The target is a nuclear transport factor 2 family protein from Ilumatobacter.

Target sequence: MSDPAIEVALAYLRALGGDDPDAVADLVSVDFRNEHHAELGSGCVGQDEYRRRLPGFFATFPNRRYEVTETAVGALVGPHADGSERVEVIVRYRFGADADDVRIDIPGVMWISVEHGAVVRRLDTWDSLTYLRQTGQDPTA

Starting binder sequence: EITKKYTKEEAKKIIRLFAMHLGMFGDDDFRYDEKTGELILKNKSPKFKELLEFAEKLIELQKKR

The predicted pose of the binder on its target:
């Protein structure tokens, strides 16, 4: 893993798995966009808003870990490719955390855009049913 | 500004669903009062209300099983 953008993305995920919400917020840009594909998901815009929201996530899921299984790098093509220094990093991961008396282990994919050593955008994709099954909340059971 | 009552265990499930799906919450988004059991939604985004309604359906399904 020698690509500098991959190292930024991995540092961001390590910070998310750590104990300091400000360490996460310090790695994103001022105009950072946190995006989700999930129907019920939503994101936020801006480093300040993200910083305000991170402590709640940390408190809700103790012992977080992002286990990275694969990474890929690329560049955005098409009409919004005017950020020439922006590097697009795709991360396959497993998210681990404590959820009451169980440990969740949820596979996902993140699309992390890196520019000038900061995460400028994150798009996160994972399956809500995996979470619901692991926490005993499966509506299909 | 939705106010409903939940047990502490129910509120934990709801709050955890917020954390998993919204990725965005802090003290300005909602407040749970353990004494009254009230969950007050401060964030006016329809996503908070929609996710709360989903969580209530899950809680009710668990009670029937």
């Amino acid at each position: 893993m020698s690509d500098p953008a991959i190292e930024v993305a991995l540092a961001y995920l390590r910070a998310l798995g750590g104990d300091d919400p400000d360490a996460v917020a310090d790695l994103v840009s001022v105009d950072f966009r946190n995006e989700h594909h999930a129907e019920l998901g939503s994101g936020c815009v801006g480093q300040d808003e993200y910083r305000r929201r991170l402590p709640g996530f940390f408190a809700t899921f103790p012992n977080r870990r992002y286990e990275v299984t694969e990474t890929a790098v690329g560049a955005l093509v098409g009409p919004h490719a005017d950020g020439s220094e922006r590097v697009e990093v795709i991360v396959r991961y497993r998210f681990g955390a404590d959820a009451d008396d169980v440990r969740i282990d949820i596979p996902g994919v993140m699309w992390i855009s890196v520019e000038h050593g900061a995460v400028v955008r994150r798009l996160d994709t994972w399956d809500s049913l995996t979470y619901l099954r692991q926490t005993g909340q499966d509506p299909t059971a | 500004e939705i106010t409903k009552k939940y047990t502490k265990e129910e509120a934990k499930k709801i709050i955890r669903l917020f954390a998993m799906h919204l990725g965005m919450f802090g003290d300005d988004d909602f407040r749970y009062d353990e004494k009254t059991g009230e969950l007050i939604l401060k964030n006016k985004s329809p996503k908070f209300k929609e996710l709360l309604e989903f969580a209530e359906k899950l809680i009710e399904l668990q009670k029937k099983r």

All structures and outcomes here are a model's predictions, plausible but untested by experiment.

## Mutant 1: positions 17 and 22

Problem: In the binder's first helix, Leu17 rests on target Tyr131, and Leu22 grazes target Leu40 and Ser42. How do Leu17Phe and Leu22Arg compare with the starting baseline?

Solution: The mutant is predicted to bind more weakly. The model cannot place it reliably, so its contacts are unknown. The larger ring or the new charge may fit poorly.

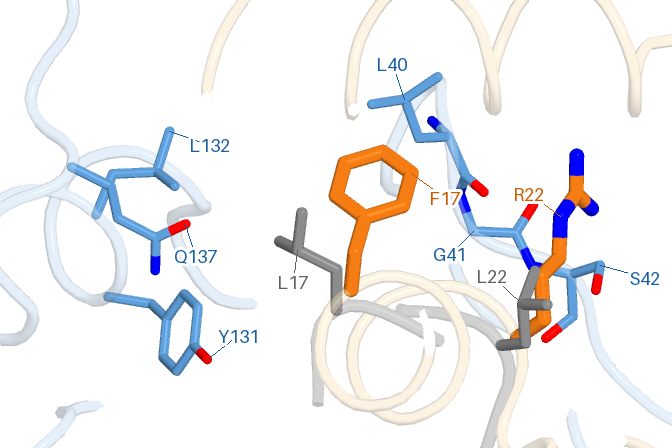
Leu17Phe and Leu22Arg, laid onto the earlier pose near target Leu40, Ser42 and Tyr131, with old side chains gray, new ones orange and target residues blue. Each close-up shows one of several predicted models, with close polar atoms joined by dashes; the text follows the consensus of the predictions, so the two can differ.

## Mutant 2: position 65

Problem: The binder's terminal Arg65 hydrogen-bonds to the backbone of target Asp138, Pro139 and Ala141. What does Arg65Tyr do?

Solution: This swap is predicted to impair binding, and no dependable pose emerges. Tyrosine probably cannot replace arginine's flexible reach and multiple hydrogen-bond donors.

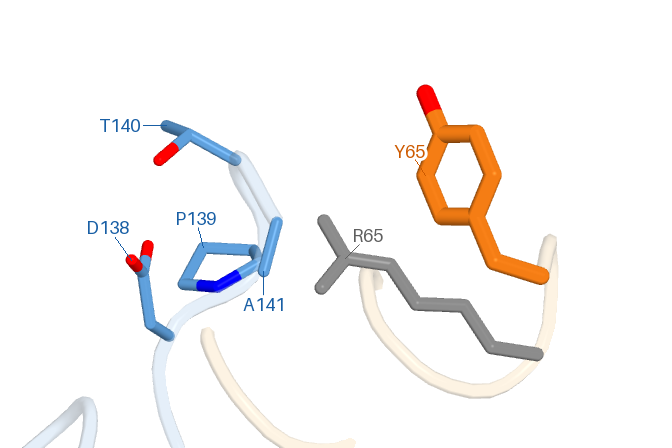
Arg65Tyr beside target Asp138, Pro139 and Ala141.

## Mutant 3: positions 22 and 26

Problem: Binder Leu22 brushes target Leu40 and Ser42, while Gly26, in the following loop, just reaches target Arg52. What comes of Leu22Met with Gly26Ser?

Solution: The calculation favors the pair, which becomes the baseline. Met22 lightly touches target His36, Ser42 and Gly43, and Ser26 lies against target Arg52 and Arg53, though binder Arg16 and His21 lose some packing. Serine's added contact may explain the gain, but neither swap is tried alone.

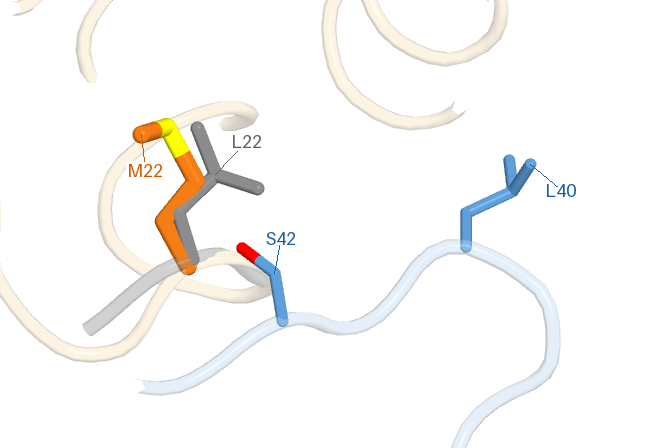
Leu22Met near target Leu40 and Ser42.

## Mutant 4: positions 25 and 58

Problem: Binder Phe25 covers target Gly56, and Leu58, in the second helix, meets target Pro139. How do Phe25Lys and Leu58His fare?

Solution: Together they are expected to reduce affinity sharply, and the binder's position becomes uncertain. Both put more polar groups where nonpolar ones were packed, a likely cost.

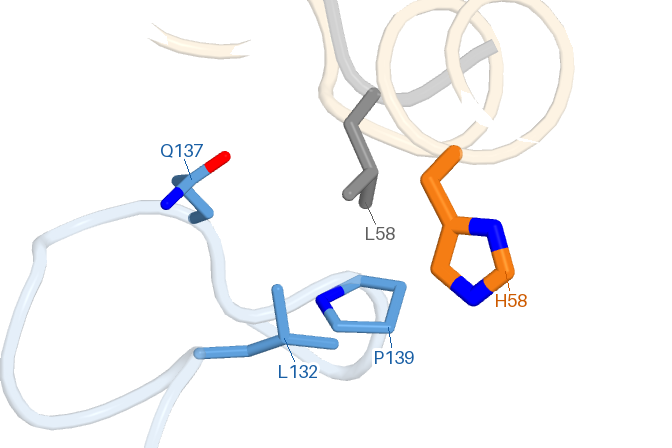
Leu58His near target Leu132, Gln137 and Pro139.

## Mutant 5: positions 13 and 54

Problem: Binder Lys13 skims target Gln137, while Phe54 sits against target Leu40 and Leu132. What follows from Lys13Glu and Phe54Asp?

Solution: Much weaker binding is predicted, with no trustworthy pose. A carboxylate beside leucines would be costly to strip of water, although the charge reversal at 13 may also contribute.

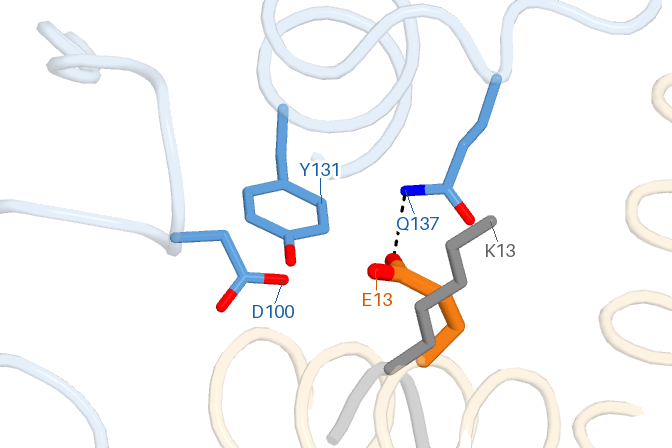
Lys13Glu near target Asp100, Tyr131 and Gln137.

## Mutant 6: positions 19 and 25

Problem: Binder Ala19 nestles against target Thr60 and Phe61, and Phe25 against target Gly56. What is the effect of Ala19Leu with Phe25Met?

Solution: The calculation strongly disfavors them and settles on no clear arrangement. Leucine may crowd a space suited to alanine, and methionine lacks the ring's flat face.

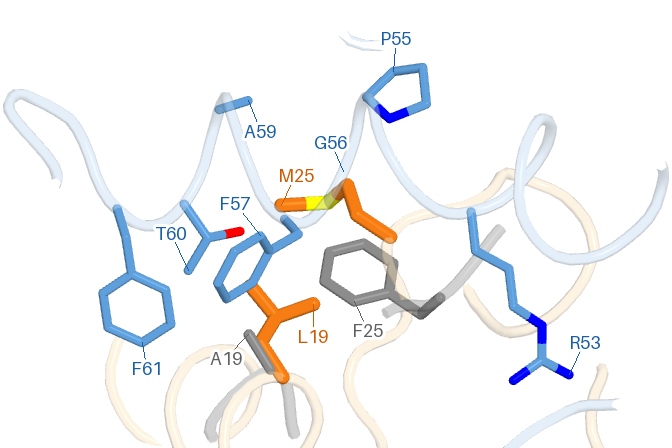
Ala19Leu and Phe25Met, laid onto the earlier pose near target Gly56, Thr60 and Phe61.

## Mutant 7: positions 21 and 29

Problem: Binder His21 touches target Leu40 and Trp126, hydrogen-bonds to target Ser128, and pairs backbones with target Ser42. Binder Asp29 grazes target Arg53. What do His21Leu and Asp29Glu do?

Solution: The mutant is predicted to bind more weakly, and its pose is unresolved. Branched leucine may suit this site less than a flat ring, though the longer acid could share the blame.

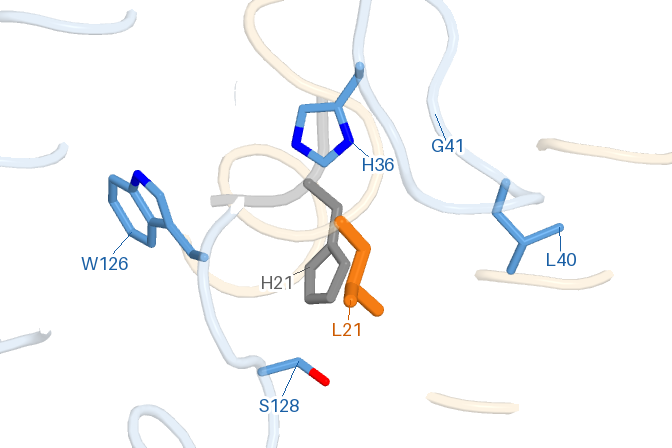
His21Leu near target Leu40, Trp126 and Ser128.

## Mutant 8: positions 22 and 24

Problem: Binder Met22 lightly meets target His36, Ser42 and Gly43. Met24, in the binder's loop, lies among target Tyr50, Arg53, Leu54 and Phe57, with a backbone hydrogen bond to Arg53. How do Met22Thr and Met24Lys compare?

Solution: They are predicted to impair binding severely, leaving no credible docking. Lysine would bring positive charge among nonpolar residues and beside an arginine, and threonine may weaken the helix.

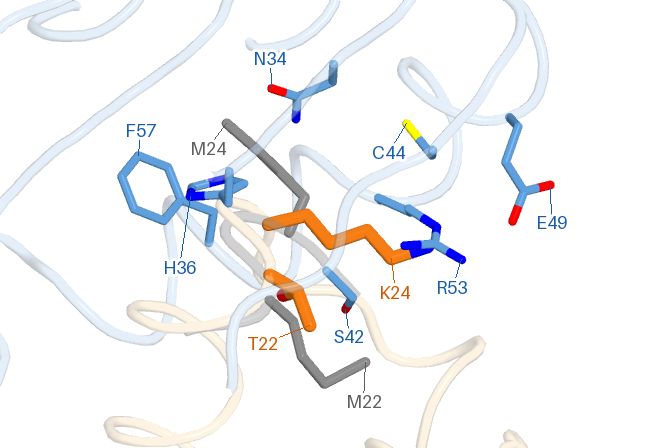
Met22Thr and Met24Lys, laid onto the earlier pose near target His36, Ser42, Arg53 and Phe57.

## Mutant 9: position 24

Problem: Binder Met24 still leans on target Tyr50, Arg53, Leu54 and Phe57. What happens with Met24Gly alone?

Solution: This swap is expected to enhance affinity greatly and joins the baseline. Gly24 scarcely touches target Arg53 and Phe57, but its neighbors gain. Binder Phe25 forms a backbone hydrogen bond with target Arg53, Met20 reaches target Phe95, and Arg16 regains target Tyr131. Removing the side chain probably lets the binder settle closer, or allows a backbone turn that suits glycine.

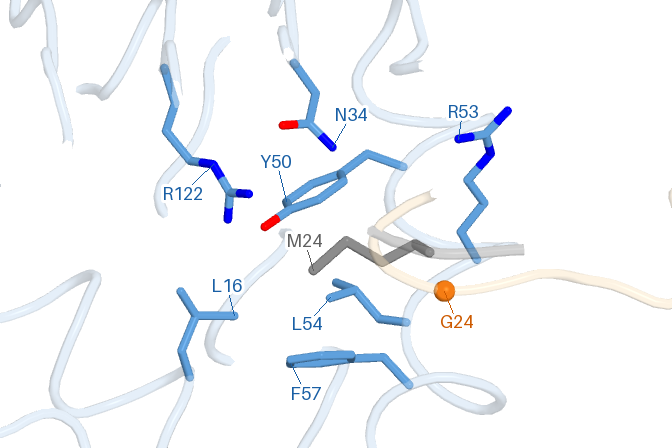
Met24Gly near target Tyr50, Arg53, Leu54 and Phe57.

## Mutant 10: position 9

Problem: Glu9, in the binder's first helix, has no lasting contact with the target. What does Glu9Lys do?

Solution: The calculation disfavors it. Lys9 makes no lasting contact either. Elsewhere, binder Arg16 loses target Tyr131 and Met20 loses target Phe95, while binder Asp29 gains a salt bridge to target Arg52. These mixed, indirect shifts do not clearly explain the result.

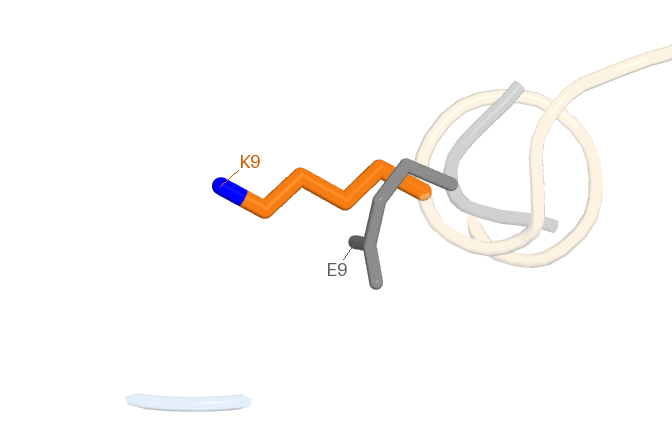
Glu9Lys, with no target residue close enough to draw.

## Mutant 11: positions 20 and 21

Problem: Binder Met20 contacts target Phe61, Phe95, Trp126 and Tyr131. Binder His21 touches target Leu40 and Trp126 and bonds to target Ser42 and Ser128. What results from Met20Leu and His21Ala?

Solution: The mutant is predicted to bind far more weakly. Leu20 no longer reaches target Phe95, Ala21 keeps only the backbone bond to target Ser42, and binder Leu17 loses target Tyr131. The shorter side chains probably leave this aromatic region underfilled.

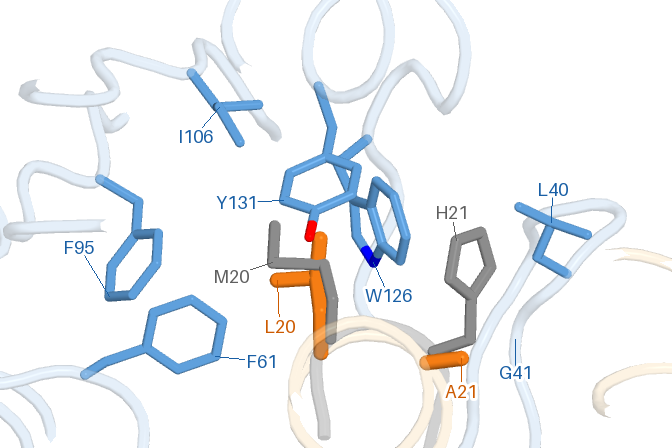
Met20Leu and His21Ala near target Leu40, Phe61, Phe95 and Trp126.

## Mutant 12: positions 16 and 24

Problem: Binder Arg16 stretches across target Thr60, Phe61, Ala99 and Tyr131 and forms a salt bridge with target Asp100. Binder Gly24 brushes target Arg53 and Phe57. How do Arg16Asn and Gly24Gln fare?

Solution: A large drop in affinity is expected, and the model finds no convincing pose. Restoring a side chain at 24 plausibly undoes glycine's benefit, but asparagine's share is unknown.

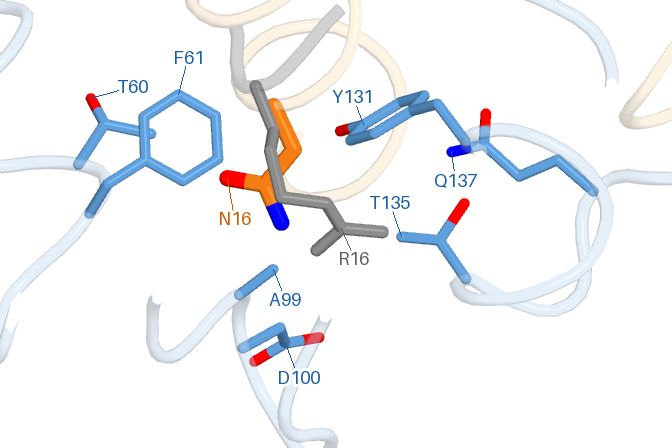
Arg16Asn near target Thr60, Phe61, Asp100 and Tyr131.

## Mutant 13: positions 16 and 21

Problem: Binder Arg16 retains its packing and its salt bridge to target Asp100, and His21 its contacts with target Leu40, Ser42, Trp126 and Ser128. What do Arg16Gly and His21Phe do?

Solution: This mutant is predicted to bind more tightly and becomes the baseline. Phe21 packs against target Leu40, Trp126, Ser128 and Tyr131, while its backbone bonds to target His36 and Ser42. Gly16's backbone hydrogen-bonds to target Tyr131, and binder Lys12 now meets target Asp100. A larger nonpolar ring and a closer helix may outweigh the lost salt bridge, though the swaps cannot be credited separately.

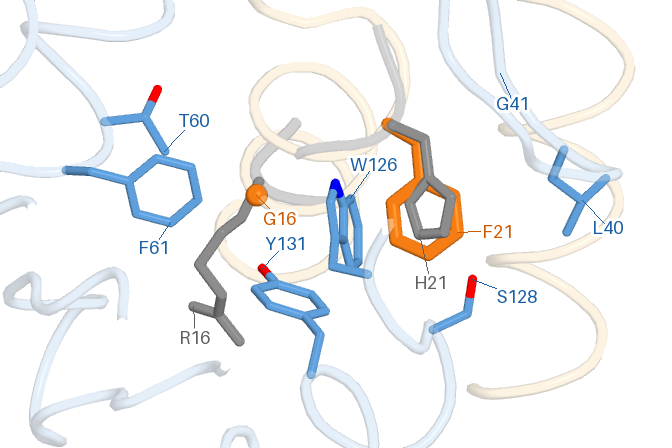
Arg16Gly and His21Phe near target Leu40, Phe61, Trp126 and Tyr131.

## Mutant 14: positions 9 and 25

Problem: Binder Glu9 stays clear of the target. Binder Phe25 covers target Gly56 and makes backbone hydrogen bonds with target Arg53 and Gly56. What comes of Glu9Lys with Phe25Tyr?

Solution: Predicted binding is essentially unchanged, so the baseline stays. Tyr25 keeps those contacts and adds a hydrogen bond to target Thr60, while Lys9 remains away from the target. Since Glu9Lys was disfavored earlier, the swaps might offset each other.

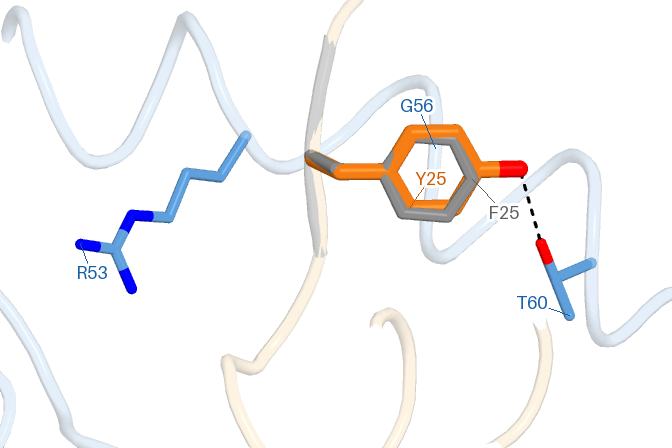
Phe25Tyr beside target Arg53, Gly56 and Thr60.

## Mutant 15: positions 25 and 57

Problem: Binder Phe25 lies along target Arg53 and Gly56, and Lys57, in the second helix, has no persistent target contact. How do Phe25Tyr and Lys57Arg compare?

Solution: The calculation shows no real preference, and neither swap is kept. Arg57 finds no steady partner, and Tyr25 again bonds to target Thr60. That bond probably adds little, perhaps because it only replaces bonds to water.

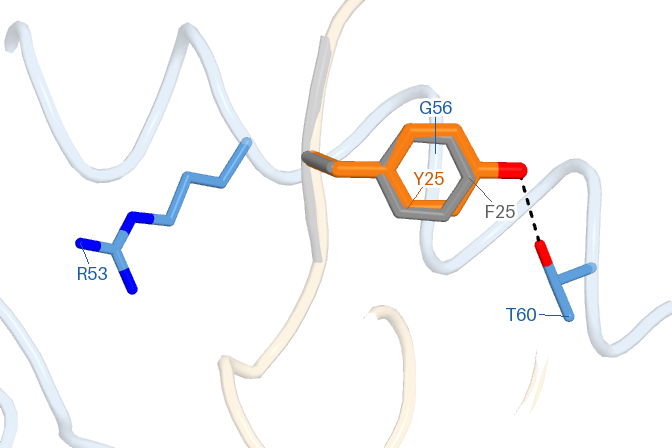
Phe25Tyr near target Arg53, Gly56 and Thr60.

## Mutant 16: position 25

Problem: Binder Phe25 rests on target Gly56, its backbone bonded to that residue and to target Arg53. What does Phe25Met do alone?

Solution: It is predicted to impair binding greatly. Met25 still touches target Gly56 but loses the backbone bond to it. Binder Phe21 also loses its bond to target His36, and Asp29 its salt bridge to target Arg52. As tyrosine is tolerated, a flat ring probably helps seat this loop.

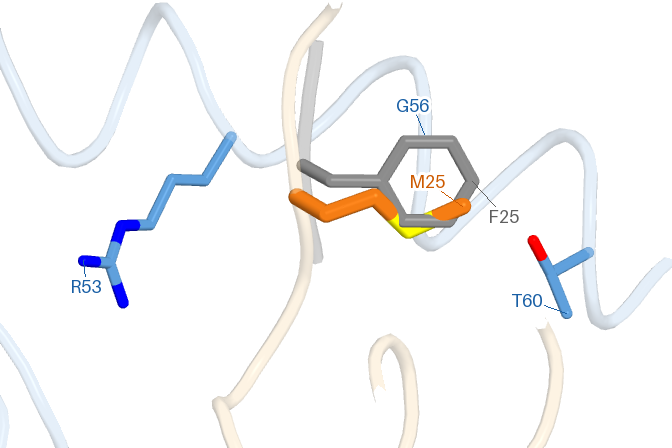
Phe25Met beside target Arg53, Gly56 and Thr60.

## Mutant 17: positions 47 and 54

Problem: In the binder's second helix, Lys47 touches target Ser42, and Phe54 meets target Leu40 and Leu132. What follows from Lys47Phe and Phe54Arg?

Solution: The pair is strongly disfavored by the calculation. Phe47 spreads over target Leu40, Gly41 and Ser42, but Arg54 loses target Leu132, and binder Gly16 and Phe21 lose their contacts with target Tyr131. As with aspartate, a charge at 54 probably suits the leucines poorly, though neither was tried alone.

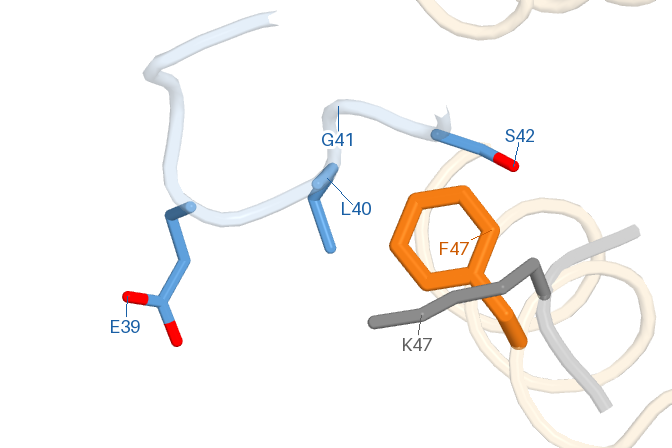
Lys47Phe near target Leu40, Gly41 and Ser42.

## What the predictions favor

Mutant 13 is the best design, carrying Arg16Gly, His21Phe, Leu22Met, Met24Gly and Gly26Ser. It is predicted to bind much more tightly than the start, with a confidently modelled interface.

Final binder sequence: EITKKYTKEEAKKIIGLFAMFMGGFSDDDFRYDEKTGELILKNKSPKFKELLEFAEKLIELQKKR

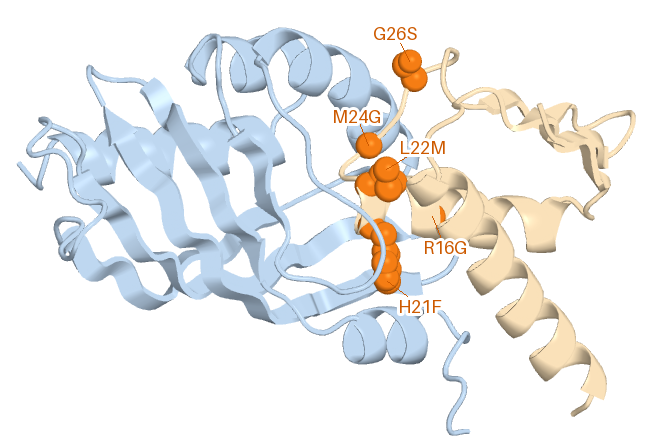
The final complex, with the target pale blue, the binder pale orange and side chains that differ from the start as orange spheres.

In the binder's first helix, the predictions favor long, nonpolar Met20 among target Phe61, Phe95, Trp126 and Tyr131, and aromatic Phe21 against target Leu40 and Trp126. Small residues at 16 and 19 accompany the best fit, although their separate effects are untested.

In the binder's loop, the clearest preferences are glycine at 24 and an aromatic ring at 25, over target Gly56. Polar Ser26 and acidic Asp29 engage target Arg52.

Further along the binder, the calculation favors keeping nonpolar Phe54 against target Leu40 and Leu132, Leu58 against target Pro139, and Arg65 donating hydrogen bonds to the target's terminal backbone.

The predictions argue against restoring a long side chain at binder position 24, removing the ring at 25, shortening 20 and 21 together, or placing charge at 54. Extra contacts alone do not ensure tighter predicted binding: the largest single-swap gain comes from removing a side chain that touched the target extensively.